# Side-chain changes in a minibinder against a DUF86 domain protein

The site on this DUF86 domain-containing protein from Acetobacteraceae posed a mixed chemical problem: a largely helical surface on which aliphatic side chains lay among arginines and acidic residues.

Target sequence: MPRSPEERLQDIREAATDLRDFVGSIETAAFHRIPHADRMGFRALKNALTELGEAVKALPADIVARHPRIDWKGFAGLRDLVTHQYFGLDTKRLLPIIQTEIPALLVAVEIELRLEDSSS

Starting minibinder, 65 residues: SLKEDVIEAMKEEYEELASKVNLPGLRLDVYIERIKEAKTEEEIFEIAGEFIKDVKEYASKFLNQ

This is the structural model for those sequences.
Amino acid sequence: MPRSPEERLQDIREAATDLRDFVGSIETAAFHRIPHADRMGFRALKNALTELGEAVKALPADIVARHPRIDWKGFAGLRDLVTHQYFGLDTKRLLPIIQTEIPALLVAVEIELRLEDSSS
Amino acid sequence: SLKEDVIEAMKEEYEELASKVNLPGLRLDVYIERIKEAKTEEEIFEIAGEFIKDVKEYASKFLNQ
């Protein structure tokens, strides 16, 4: 069964929230050590980023068009980034995405989820 | 209503950020008043987009430090 737009938005909220909470729970230096010193953190980070990117990629164009301040292409590309950069997971680039772009994304996602609820 | 949905979503994300950091410079009240005065859906989403931009700027300033 294909997932609905509402289910995709819920997937985005869950993955984005997990990423924000994970980064908020550790020191910045520990985050930067994940690729080579924290295998469980590395697997968790890759999984959440992949899930986020896949769900964003599947969003309907009308939802995307309502929120032009969100870097939708950047989020959609996260799967490709983490899949193809085994040794070079660029935590210096990822940290600001998780800390700044994800809070912004969550505003847009919450708006859309409330619109879905109101239309039923 | 659309206004209520947008306002409540903005409040929810603001409260989440405020639970983790102090947010004295992010003026949610100003954005809420602007949305209440908006006359079109386009205006509502533009105001929400301006709030989103401020969230990114605030997060960059205080969470990356």

Every structure and effect reported here came from computational prediction, not measurement.

Binder helix 1 initially ran along target L106, V107, E110, I111, R114 and L115 and reached target R20. Helix 3 met the target around R66 to I70 and Q99 to A108. Each variant was made from the running best, beginning with this design, and compared with it.

## K20H

K20H, in helix 1, ranked far lower than the starting design. The lysine had only grazed target R20 and D21, and the histidine variant could not be placed reliably on the target. Such marginal contacts did not explain so large a drop. The change was discarded.

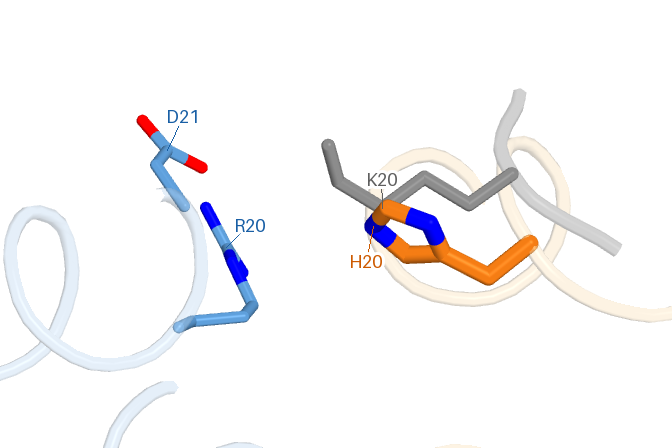
K20H is laid onto the earlier design's pose near target R20 and D21, with the old side chain gray, the new one orange and target residues blue. The close-ups each come from a single predicted structure, whose polar contacts are dashed; the description keeps to bonds found in a majority of the models.

## E12A/K53E/L63F

The predicted effect of E12A/K53E/L63F was positive, and this variant became the running best. In helix 1, E12 had formed a salt bridge with target R114 but also lay near the like-charged target E110. Alanine gave up both interactions and only brushed R114. In helix 3, E53 rested against target R69, which the lysine had scarcely reached. F63 stayed against target Q99 without the hydrogen bond that the L63 backbone had made.

Relief of charge repulsion near target E110 and R69 was a plausible explanation, but no change could be credited individually.

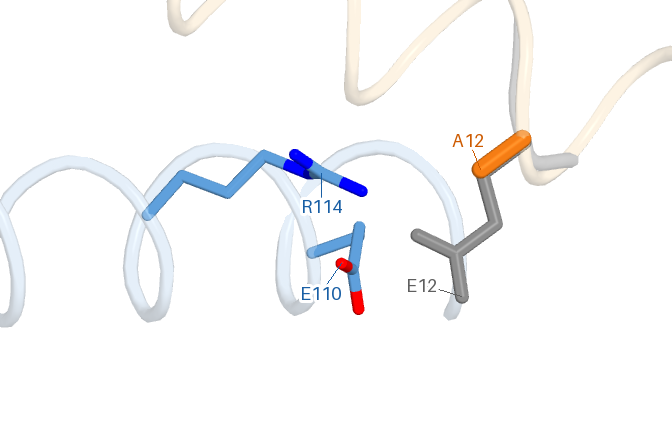
E12A is shown with target E110 and R114.

## K20H after E12A/K53E/L63F

On the new running best, K20H was predicted to be neutral and was not kept. Here the lysine lay against target R20 and formed a salt bridge with target D21. Histidine retained only a glancing contact with R20, while binder F45 regained contact with target L115. The same change had thus fared very differently on two closely related designs.

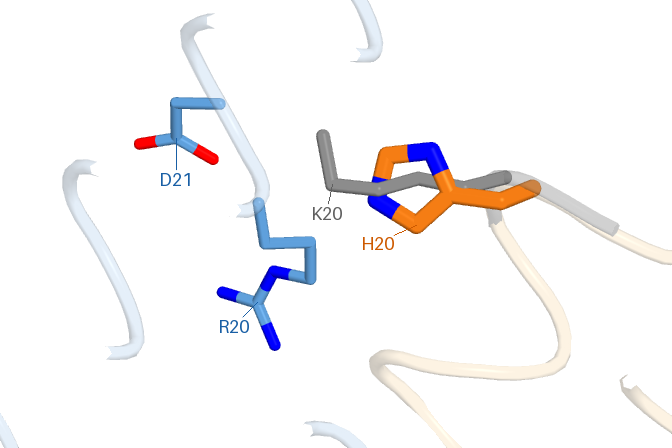
K20H is shown with target R20 and D21.

## P24D

P24D ranked higher and was carried forward with E12A/K53E/L63F. Neither proline nor aspartate at this binder loop position made a lasting target contact. Binder F45 picked up target L115, but it had also done so in the neutral K20H variant, so the contacts did not explain the gain. An effect on loop conformation or overall charge was possible.

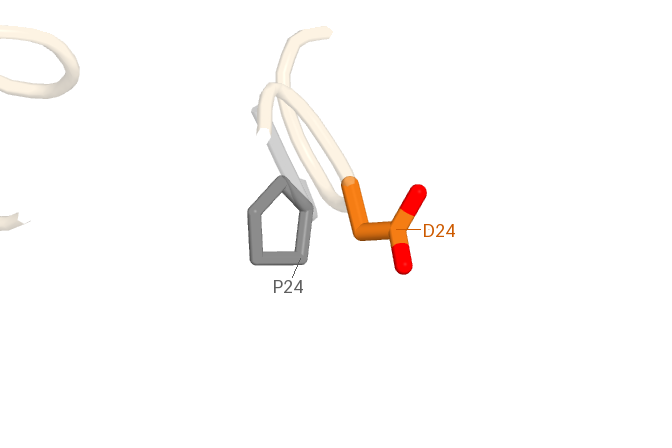
P24D is shown with no target residue close enough to be drawn.

## L2S/K20Q/A59S

L2S/K20Q/A59S ranked about level with the running best and was set aside. In helix 1, S2 lost most of the leucine's contact with target L115, while Q20 stayed against target R20 without the lysine's like charge. In helix 3, S59 met target T100 as alanine had, and binder K56 added packing against target E101. Losses and gains may have cancelled, or each may have been small.

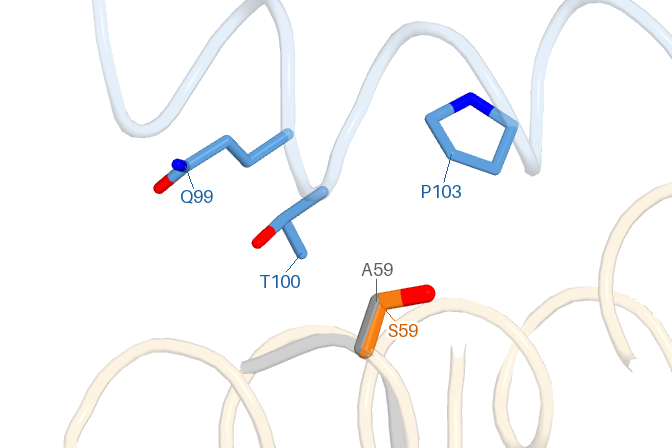
A59S is shown with target Q99, T100 and P103.

## E8W

E8W was predicted to be deleterious and was not retained. Both side chains at this helix 1 position leaned on target R114, and binder D5 gained a salt bridge with that arginine in the variant. These contacts offered no clear cause. The bulky, rigid indole may have been awkward to accommodate beside R114.

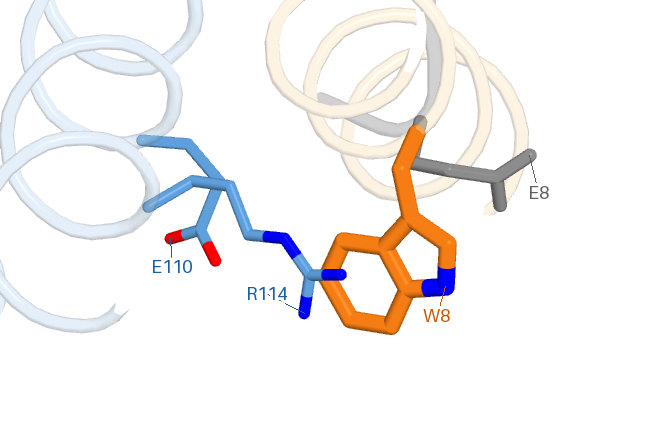
E8W is shown with target E110 and R114.

## E16K

The predicted effect of E16K was negligible, leaving the running best in place. The helix 1 glutamate had lain against target R20 in a salt bridge, close to the like-charged target D21. Lysine hardly reached R20. Losing an attraction and a repulsion together may have left little net difference.

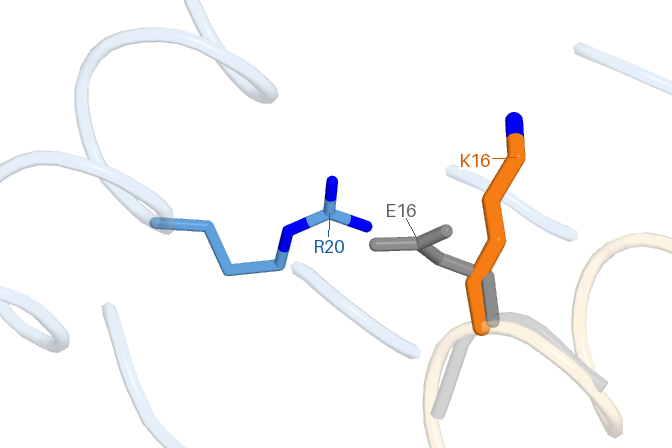
E16K is shown with target R20.

## A12E/E53K/F63L

A12E/E53K/F63L had a strongly negative predicted effect and was rejected. It restored the original residues at these positions while keeping D24. In the running best, A12 skimmed target R114, E53 met target R69 and F63 met target Q99; the variant gave no dependable arrangement for comparison. The result supported the earlier changes as a group, and was consistent with renewed repulsion near target E110 and R69.

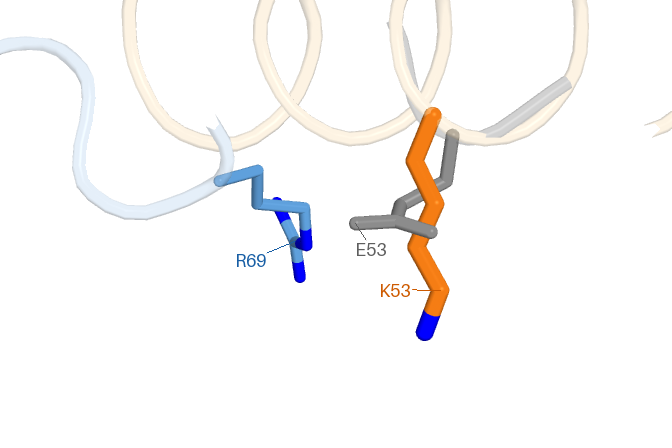
E53K is laid onto the earlier design's pose beside target R69.

## V6L

V6L was predicted to be neutral, so valine stayed. Both residues sat against target I111 from helix 1, suggesting room for a slightly larger aliphatic side chain. Binder F45 lost its contact with target L115, another sign that this particular contact did not decide the ranking.

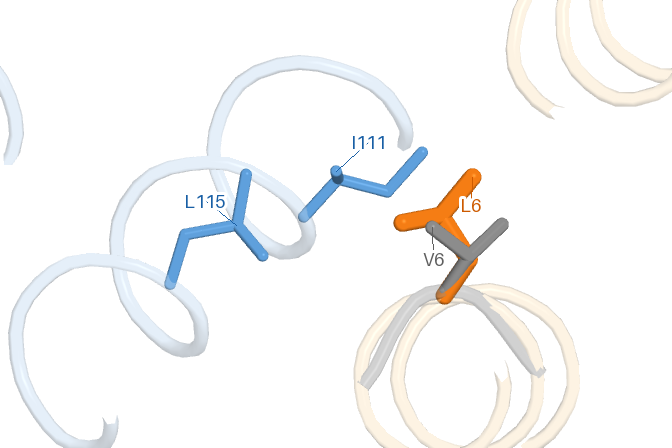
V6L is shown with target I111 and L115.

## V55I

With V55I, the ranking was essentially unchanged and the running best stood. Valine and isoleucine at this helix 3 position both covered target P103. Either β-branched, nonpolar side chain appeared to suit the proline ring, and the extra carbon found no new partner.

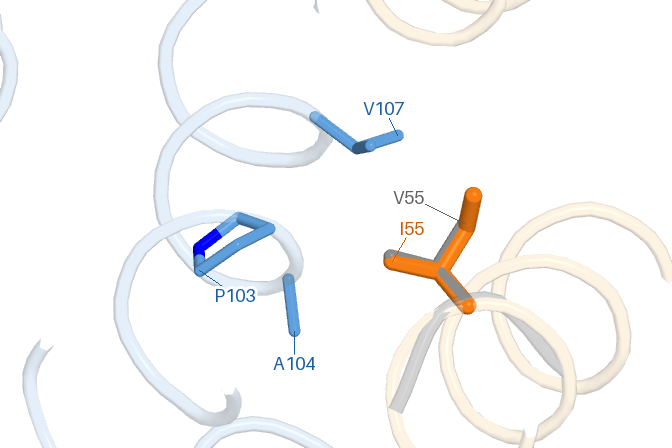
V55I is shown with target P103, A104 and V107.

## S60Y

S60Y had no appreciable predicted effect and was not adopted. The helix 3 serine had been at the limit of contact with target T100, whereas tyrosine settled against it. Added contact at this apparently peripheral position was not enough to raise the ranking.

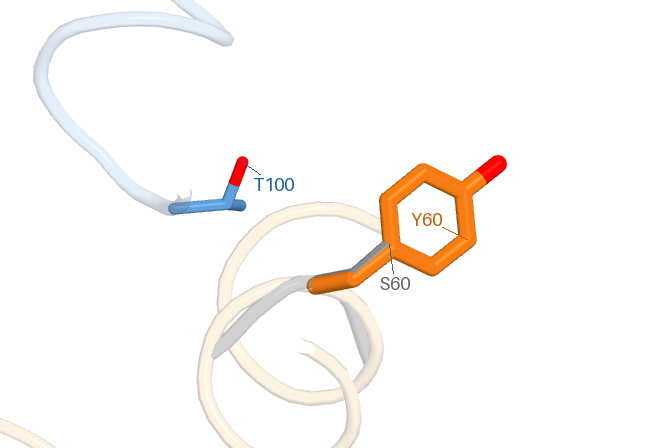
S60Y is shown with target T100.

## E13S/E53D/V55I

E13S/E53D/V55I ranked alongside the running best and did not replace it. In helix 1, E13 had spanned target L106, V107 and E110, placing its charge near that of E110. Serine touched only V107, perhaps trading packing for less repulsion. In helix 3, D53 kept the contact with target R69 and added a salt bridge, while I55 remained on target P103. The new ion pair brought no net advantage in this combination.

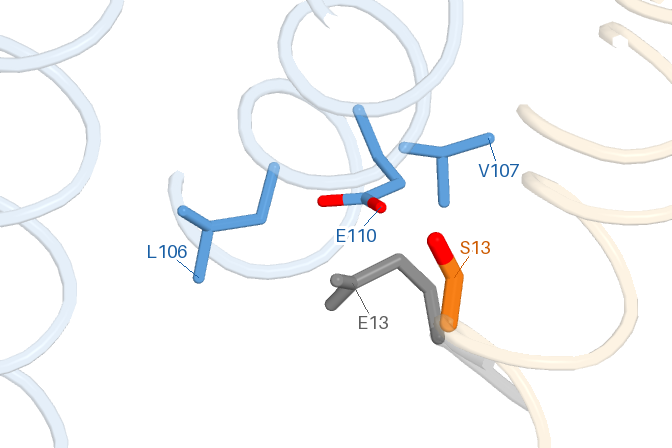
E13S is shown with target L106, V107 and E110.

## A9Q/E13N/E53D

A9Q/E13N/E53D was predicted to be strongly deleterious and was dropped. Beforehand, A9 in helix 1 had fitted against target E110 and I111, E13 against target L106, V107 and E110, and E53 against target R69. The variant's position on the target was too uncertain to assign contacts.

Because E53D and a different change at position 13 had been tolerated in the preceding variant, crowding by glutamine at position 9 was the likeliest cause. A9Q was not tested alone, however, and E13N may have contributed.

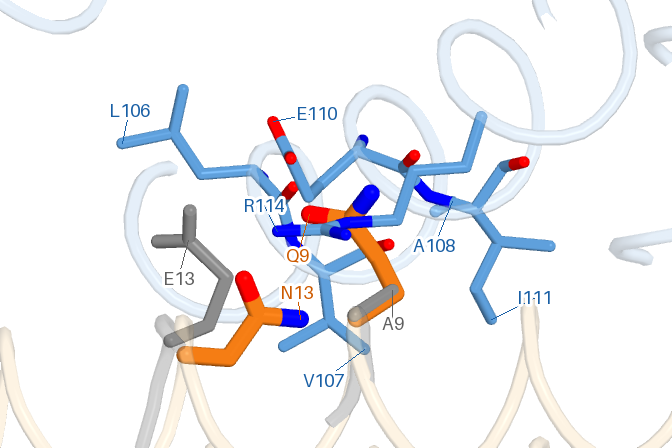
A9Q and E13N are laid onto the earlier design's pose with target L106, V107, A108, E110, I111 and R114.

## E16R

E16R ranked about the same as the running best, and glutamate was retained. Arginine lost the salt bridge to target R20 and made only slight contact there, while binder K20 gained a salt bridge with target D21. Together with E16K, this suggested that the adjacent positive and negative target residues imposed little charge preference on position 16.

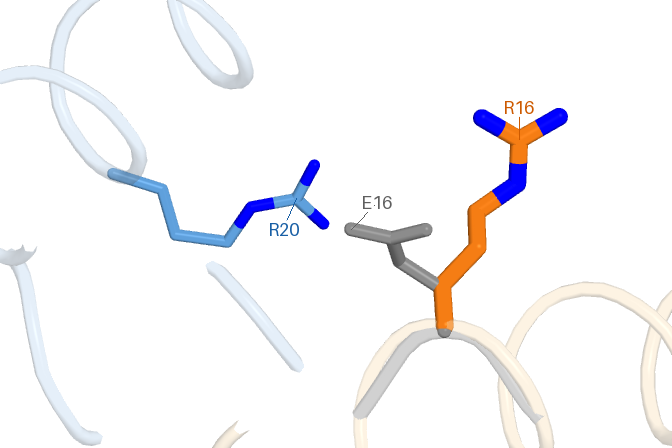
E16R is shown with target R20.

## E8M

The predicted effect of E8M was neutral, and the change was not carried forward. Methionine lay along target R114 as glutamate had. A negative charge therefore seemed dispensable at this position, making tryptophan's size or shape the more likely reason that E8W had ranked lower.

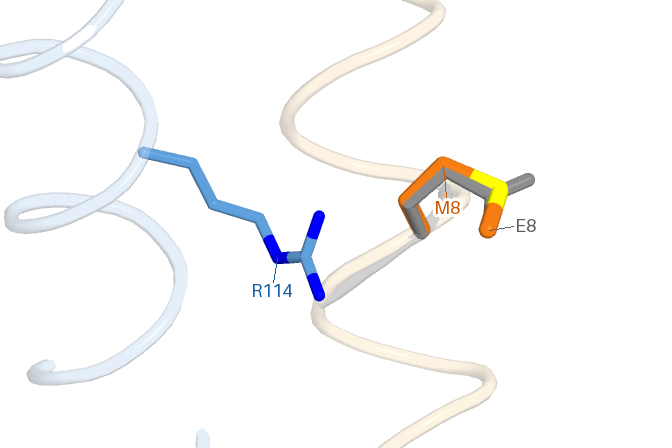
E8M is shown with target R114.

## I52D

I52D ranked far lower, and isoleucine was kept. From helix 3, I52 had nestled among target I70, A104, V107 and A108. With aspartate, no trustworthy complex was predicted. The change probably removed central hydrophobic packing and presented a carboxylate to a nonpolar patch that could not compensate for its loss of water.

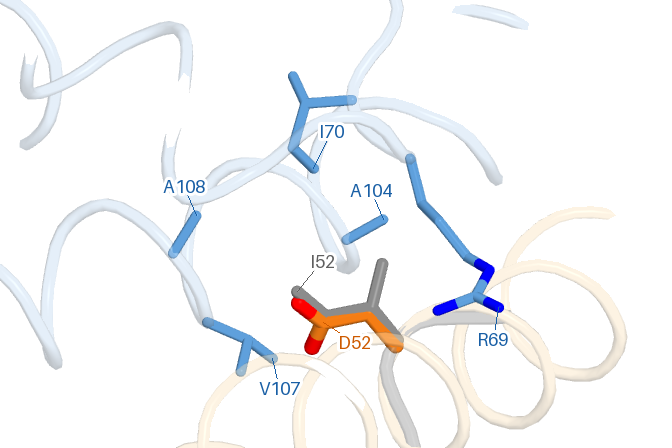
I52D is laid onto the earlier design's pose with target R69, I70, A104, V107 and A108.

## The final design and the preferences of the site

The overall best design carried E12A/P24D/K53E/L63F. It ranked far higher than the start, and its interface was predicted with confidence.

Final sequence: SLKEDVIEAMKAEYEELASKVNLDGLRLDVYIERIKEAKTEEEIFEIAGEFIEDVKEYASKFFNQ

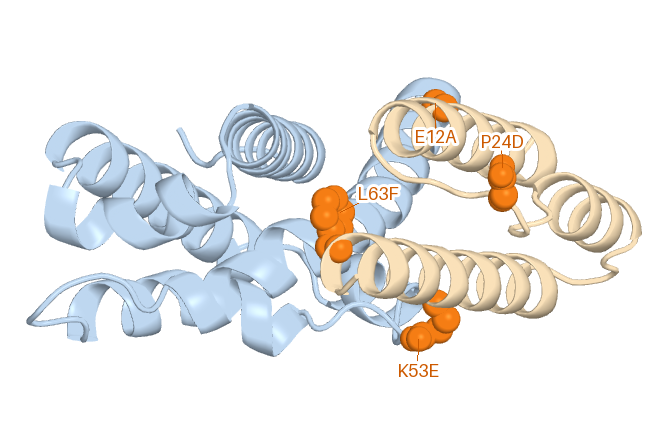
The final complex is shown with the target pale blue, the binder pale orange and the side chains that differ from the start as orange spheres.

The predictions favored a nonpolar center, with binder I52 against target I70, A104, V107 and A108. Aliphatic residues flanked it: valine or leucine at position 6 on target I111, and valine or isoleucine at position 55 on target P103. A small residue appeared preferable at position 9, although that evidence was indirect. Binder F45 and F51 added aromatic packing, and E46 and K56 formed salt bridges with target R69 and E101, respectively, but these positions were never varied.

Around that center, the predictions favored a combination of alanine at position 12, an acidic residue at 53 facing target R69 and phenylalanine at 63, along with aspartate at loop position 24. Position 16 accepted either charge, position 60 accepted tyrosine, and histidine at 20 depended on the background. The changes to avoid were aspartate at 52, tryptophan at 8, the joint return of E12, K53 and L63, and probably a long side chain at 9.